Q: A phenylalanine on the target lies against an aspartate, a lysine and another phenylalanine from a 66-residue minibinder. The target is YusO, a putative HTH-type transcriptional regulator from Bacillota.

Target: MTDTDRQKYFFRFGEIIMEIARKLHVELDEQNVPGITGSQFFVLRQICSRGRLTVSEVAEKLGVSLSAITALVDRLVKSGLVVRSRDEKDRRLVWLEATDKGRETMKSCMVGRKKVAEKYFSQLPEEDIQKLIDIYEKILSMIKSEEKRG

Starting binder: PSKIDIIMELFIQLLDKFQFLFDTMNQDLKEAGKDTPEHKEEAMKKVMKKLVKLMGKFTVETLRKN

Here is the predicted structure of the unmutated complex.
Amino acid sequence: MTDTDRQKYFFRFGEIIMEIARKLHVELDEQNVPGITGSQFFVLRQICSRGRLTVSEVAEKLGVSLSAITALVDRLVKSGLVVRSRDEKDRRLVWLEATDKGRETMKSCMVGRKKVAEKYFSQLPEEDIQKLIDIYEKILSMIKSEEKRG
Amino acid sequence: PSKIDIIMELFIQLLDKFQFLFDTMNQDLKEAGKDTPEHKEEAMKKVMKKLVKLMGKFTVETLRKN
């Protein structure tokens, strides 16, 4: 299999994922707590998973403009889900951290998302689930082999 | 967590990542006054290329976490 063939398969896989996401967009948003958008949830989740992040780190990691992240963060702060603080040594750094309300909101939105995933995964034949597991284990084995060389 | 739970988590995270990129793209187009079908199609191609590039990284991070 050539590198060009491998890129073709990855590109096709990405197209399929995007089509699925596009069709399920409304269903995913309906599972959010009222008053929070999918984009707000996604940013909130990143903050919760890392403990805290700077605004610049979120923008860079996600590959989006600083102004787009700032607008989303402003709404999260107004809703009481996230707090800002300036770094004591470098005032250019603005830290983001989830509140207890933010962490509860993130968990509630995740429950709904798991429900959507279970709805569709429960419709797959068990043999197809096993194929997905086998592929996943092959990828994991490749990662472990790379770590041993290191 | 079971292996099926991990696969469902990967599925959810990929869909959420796409939703975030899509919403950000649309917001940027509206702010630039380019909220037209032609500009949306071009921006969508860029989102798709970014998503494909990130899928490998996202899979690795999820596997190491679990």

How do they fit together?

A: That residue, target Phe42, meets the first of the binder's two helices. All structures and binding effects here come from evaluating modelled interfaces, not from measurement. Edited residues are always the binder's, and the partners they touch are the target's.

Q: The first step combines Ile6Val, Asp16Ala, Asp23Ile and Val60Ile. Ile6 has no steady partner, Asp16 touches Phe42 and salt-bridges Arg113, Asp23 hydrogen-bonds to Ser39, and Val60 meets Ile143. Should these go into affinity maturation?

A: No, predicted binding weakens, and no reliable pose emerges. Losing the polar pairings may be responsible.

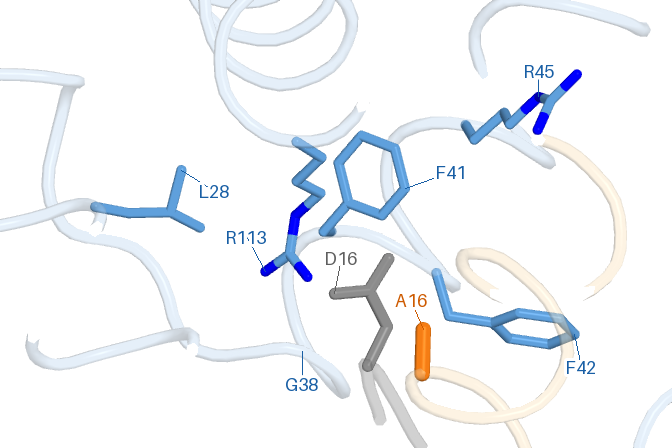
Asp16Ala near target Phe42 and Arg113, with the old side chain gray, the new orange and target residues blue. The close-ups each come from a single predicted structure, whose polar contacts are dashed; the description keeps to bonds found in a majority of the models.

Q: Binder Phe11 touches Ile20 and Phe121, Phe18 touches Met18, and Arg64 pairs with Glu147. How does the binder compare after Phe11Met, Phe18Ile and Arg64Lys?

A: It is predicted to bind worse, so the start remains the incumbent, the best so far. Its placement is too uncertain to explain why.

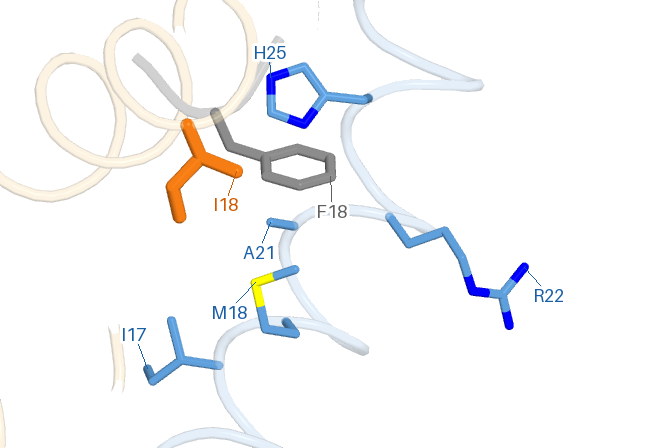
Phe18Ile beside target Met18, Ala21 and Arg22.

Q: Lys17 rests on Phe42. Does Lys17Ala enhance binding?

A: Yes, greatly in the prediction, and it becomes the incumbent. Alanine still touches Phe42, while binder Asp5 gains a salt bridge to Lys114, though near like-charged Glu118, and Gln13 hydrogen-bonds to Arg45. Removing a long, charged chain probably lets the helix settle better.

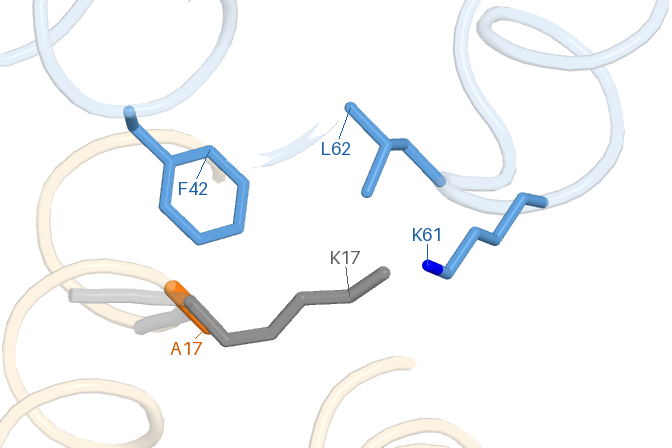
Lys17Ala beside target Phe42, Lys61 and Leu62.

Q: Glu9 pairs with Arg45, Ile12 touches Arg113 and Ala117, Met44 touches Met18, and Glu61 pairs with Lys61. Should Glu9Asp, Ile12Gln, Met44Val and Glu61Asp go forward?

A: No, they undermine modelled binding. Asp9 keeps its bridge, but Gln12 loses Ala117, and Val44 and Asp61 lose steady contact, perhaps for lack of reach.

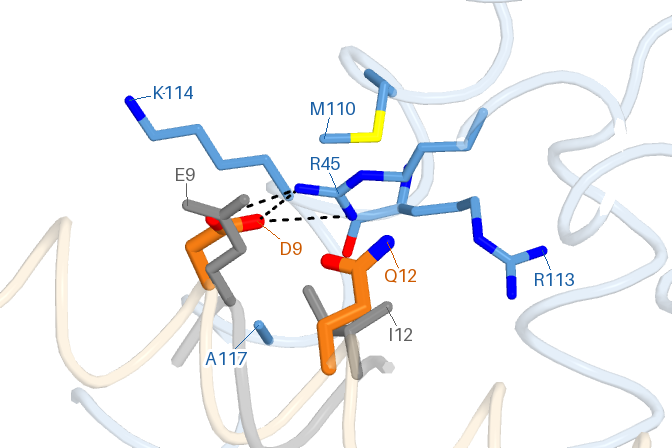
Ile12Gln and Glu9Asp near target Arg45, Arg113 and Ala117.

Q: Leu10 touches Tyr136, Phe18 spans Met18, Ala21 and Arg22, Phe20 occupies a pocket including Phe42, Leu62 and Leu72, and Thr24 meets Val64. What follows Leu10Phe, Phe18Tyr, Phe20Trp and Thr24His?

A: Far worse predicted binding. Trp20 adds Ile69 and a hydrogen bond to the Leu62 backbone, but binder Glu9 and Gln13 lose their bonds to Arg45. The combined bulk may displace the helix.

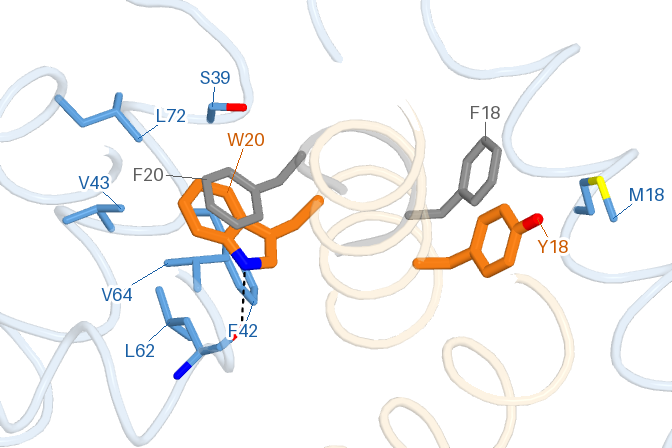
Phe20Trp and Phe18Tyr with target Met18, Phe42 and Leu62.

Q: Leu14 touches Ile17, Phe18 lies over Met18, and Gln19 meets His25. Do Leu14Asn, Phe18Ala and Gln19Phe enhance binding?

A: Yes, in the model, and this variant takes over as incumbent. Asn14 only grazes Ile17, Ala18 keeps Met18, and Phe19 adds Ala21 and Arg22. Binder Phe22 now reaches Met18 and Arg22, possibly using room the old ring vacates.

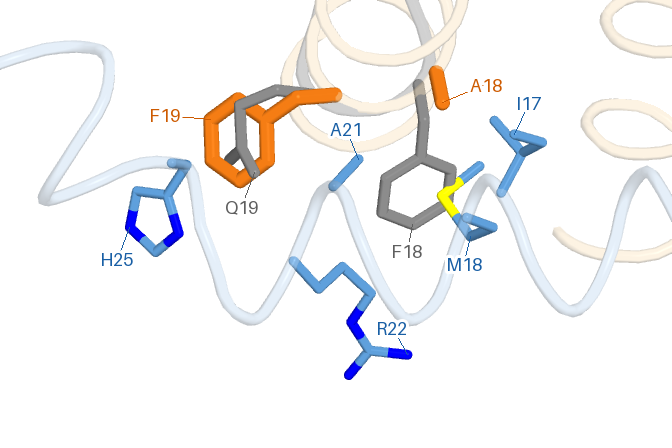
Phe18Ala and Gln19Phe with target Met18, Arg22 and His25.

Q: Ile4 touches Phe121 and Ile129, Gln13 meets Arg45, Phe20 fills its pocket, and Lys50 hydrogen-bonds to the Gly63 backbone. Should Ile4Val, Gln13His, Phe20Trp and Lys50Asn be adopted?

A: No, computed binding falls. His13 keeps Arg45 and Trp20 trades Val43 for Ile69, while Val4 and Asn50 hardly reach the target, which may account for the loss.

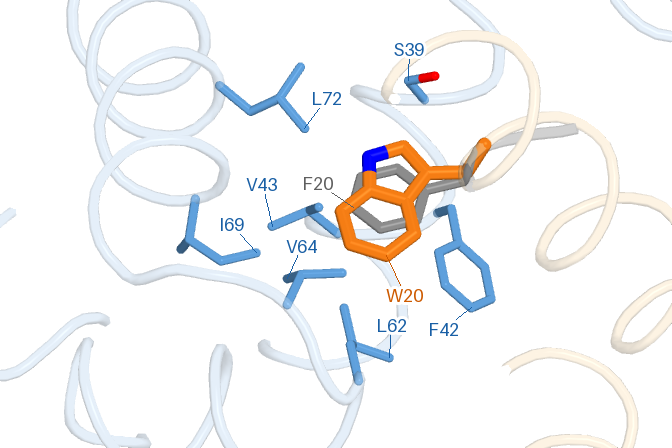
Phe20Trp among target Phe42, Val43, Leu62 and Ile69.

Q: Phe19 covers Ala21, Arg22 and His25. How does reverting it, Phe19Gln, compare?

A: Predicted binding is comparable, and the incumbent stays. Gln19 keeps only His25, so the earlier gain probably owes more to Leu14Asn, Phe18Ala or both.

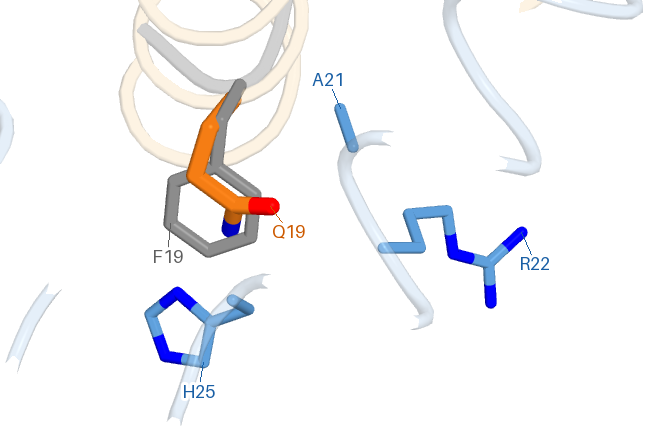
Phe19Gln beside target Ala21, Arg22 and His25.

Q: Met8 lies against Ala117, Glu118 and Phe121. Does Met8Glu improve binding?

A: No, modelled binding is about the same, and methionine stays. Glutamate keeps those contacts and bridges to Lys114, but repulsion from Glu118 may cancel the benefit.

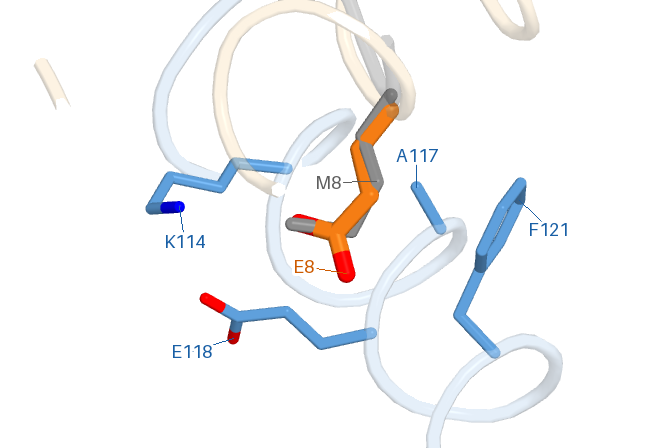
Met8Glu near target Lys114, Glu118 and Phe121.

Q: Binder Phe11 and Leu15 share Ile17 and Ile20, among other partners, Asp16 pairs with Arg113, and Phe19 reaches from Ala21 to His25. Should Phe11Trp, Leu15Tyr, Asp16Tyr and Phe19His advance?

A: No, predicted binding drops sharply. Tyr16 spreads onto Leu28, Gly38 and Phe41 but swaps its salt bridge for a hydrogen bond. Trp11 retains only Phe121, His19 only His25, and Tyr15 loses Ala21 and Leu28. The larger rings probably fit poorly together.

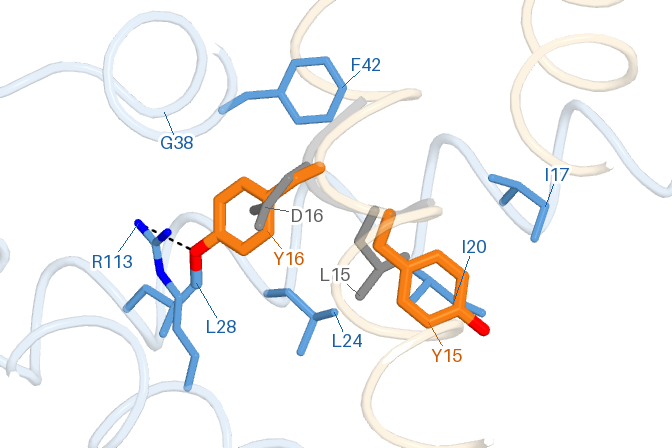
Asp16Tyr and Leu15Tyr with target Ile20, Leu28, Phe42 and Arg113.

Q: Ala18 touches just Met18. Where does Ala18Ile leave the binder?

A: Far below the incumbent in predicted binding. Ile18 adds Ile17 and Ala21, but binder Phe11 and Leu15 lose Ile17, and Phe19 loses Arg22. Branching next to the backbone may wedge the helices apart.

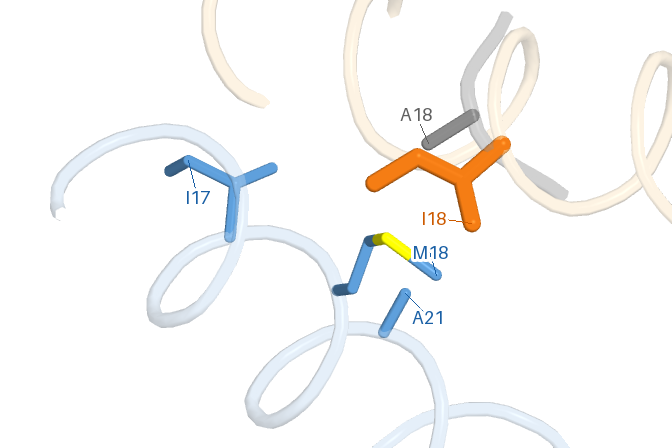
Ala18Ile against target Ile17, Met18 and Ala21.

Q: Leu10 touches Tyr136, Phe19 covers Ala21, Arg22 and His25, Met48 meets Gly14, Glu15 and Met18, and Phe58 touches Phe42. Do Leu10Ile, Phe19Gln, Met48Ile and Phe58Leu strengthen binding?

A: Yes, they are predicted to, and all carry forward. Ile10 and Leu58 keep their partners, Gln19 keeps His25, Ile48 adds target Phe11, and binder Leu54 gains Phe42. A snugger second helix is plausible, though no single edit can take the credit.

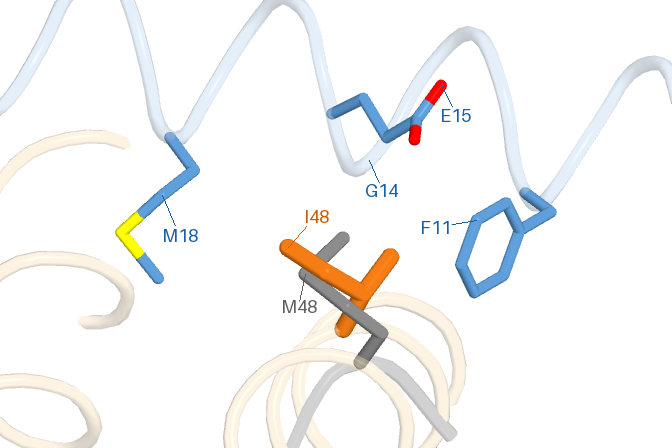
Met48Ile beside target Phe11, Gly14, Glu15 and Met18.

Q: Gln13 hydrogen-bonds to Arg45, Leu15 touches Ile20, Ala21 and Leu28, Gln19 meets His25, and Phe22 covers Met18 and Arg22. Should Gln13Leu, Leu15Val, Gln19Trp and Phe22Asn go in?

A: They are optional, with predicted binding little changed, and the incumbent stands. Leu13 adds Phe42 and Trp19 adds Ala21 and Arg22, perhaps offsetting Val15 keeping only Ala21 and Asn22 only Met18.

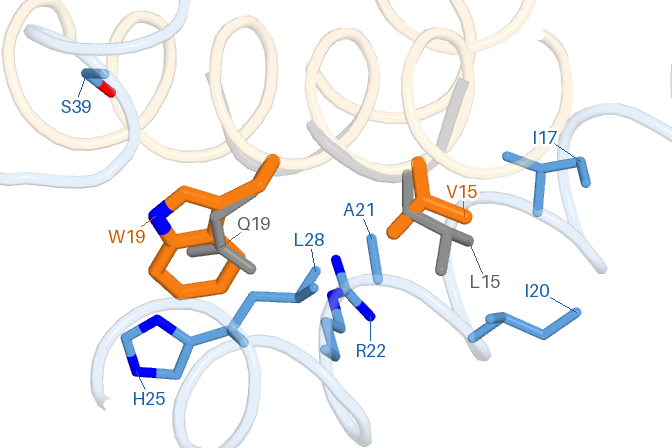
Leu15Val and Gln19Trp near target Ile20, Ala21, Arg22 and His25.

Q: Asp16 touches Phe42 and pairs with Arg113. How does Asp16Glu compare?

A: It binds comparably in the model, so aspartate stays. Glu16 bridges both Arg45 and Arg113 and reaches Phe41, while binder Phe20 loses Val43. Either acid seems to suit this basic patch.

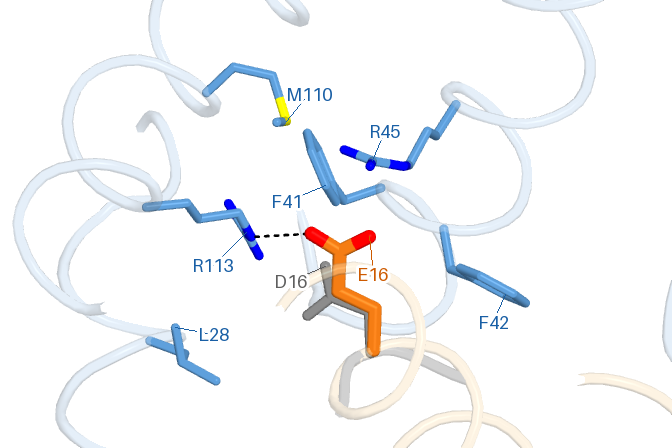
Asp16Glu with target Phe41, Phe42, Arg45 and Arg113.

Q: Glu9 pairs with Arg45, Ile12 touches Arg113 and Ala117, Leu63 meets Tyr136, Ile139 and Ile143, and Lys65 brushes Ser49. Do Glu9Asp, Ile12Val, Leu63Phe and Lys65Thr enhance binding?

A: No, expected binding is essentially unaltered, and none is kept. Asp9 holds its bridge, Val12 loses Ala117, Phe63 trades Ile139 for Leu140, and Thr65 has no steady partner. These positions appear to have some latitude.

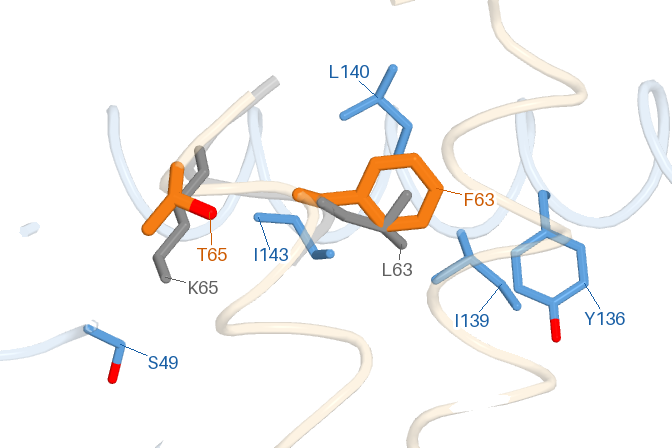
Leu63Phe and Lys65Thr near target Ser49, Tyr136, Leu140 and Ile143.

Q: Phe20 sits in its pocket, Lys45 skims target Phe11, and Leu51 touches Gly14 and Met18. Should Phe20Lys, Lys45Gly and Leu51Tyr go forward?

A: No, they severely undermine predicted binding. Gly45 remains marginal and Tyr51 adds Ile17, but Lys20 retains only Phe42. Offering a charge to a greasy pocket is the likeliest cause, though glycine may also loosen the second helix.

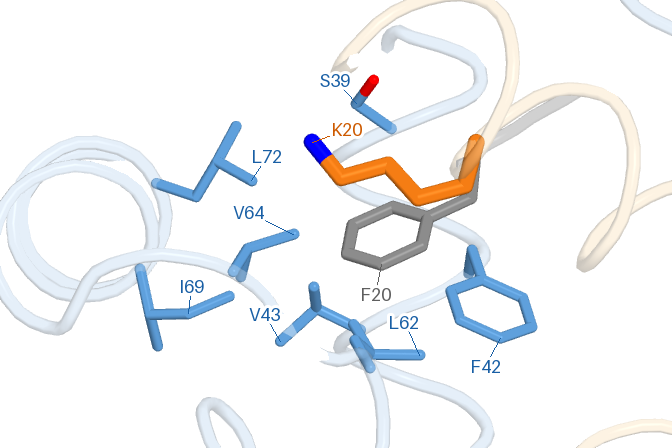
Phe20Lys among target Phe42, Val43, Leu62, Val64 and Leu72.

Q: Leu58 touches Phe42. How does the binder fare after Leu58Ser?

A: Predicted binding is similar, and leucine stays. Ser58 makes no steady contact, binder Leu54 loses Phe42, and Glu61 loses its bridge to Lys61, suggesting these contacts contribute little.

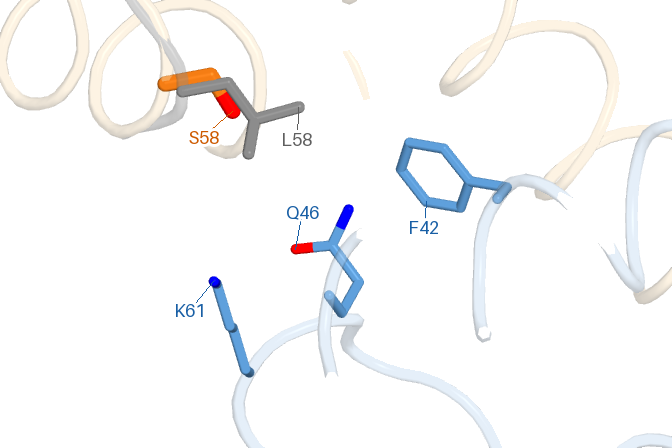
Leu58Ser near target Phe42, Gln46 and Lys61.

Q: Which design is best overall?

A: The one carrying Leu10Ile, Leu14Asn, Lys17Ala, Phe18Ala, Met48Ile and Phe58Leu. Its interface is modelled with confidence, and its predicted binding is far better than the start's.

Best design: PSKIDIIMEIFIQNLDAAQFLFDTMNQDLKEAGKDTPEHKEEAMKKVIKKLVKLMGKLTVETLRKN

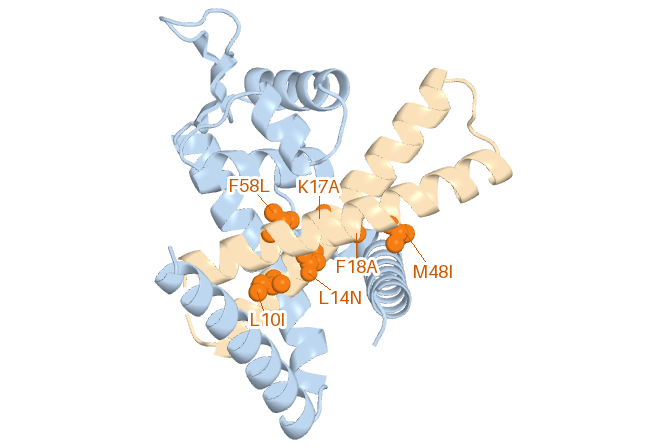
The final complex, with the target pale blue, the binder pale orange and side chains that differ from the start as orange spheres.

Q: What does this target want from a binder?

A: The predictions favor a largely hydrophobic first helix: binder Ile7 and Phe11 against target Phe121, Leu15 against Ile20 and Leu28, and Phe20 in the pocket around Phe42 and Leu62. They favor alanine at binder positions 17 and 18, the preferences best supported by single edits, and an acid at 16 facing target Arg113. On the second helix, nonpolar binder residues 48, 51 and 63 cover the surfaces around target Met18 and Tyr136, while positions 8, 19 and 58 tolerate polar or nonpolar side chains.

They disfavor lysine at 17 and isoleucine at 18. Less certainly, since the edits come in groups, they argue against lysine or tryptophan at 20, larger rings at 11 and 15, and losing the charge at 16.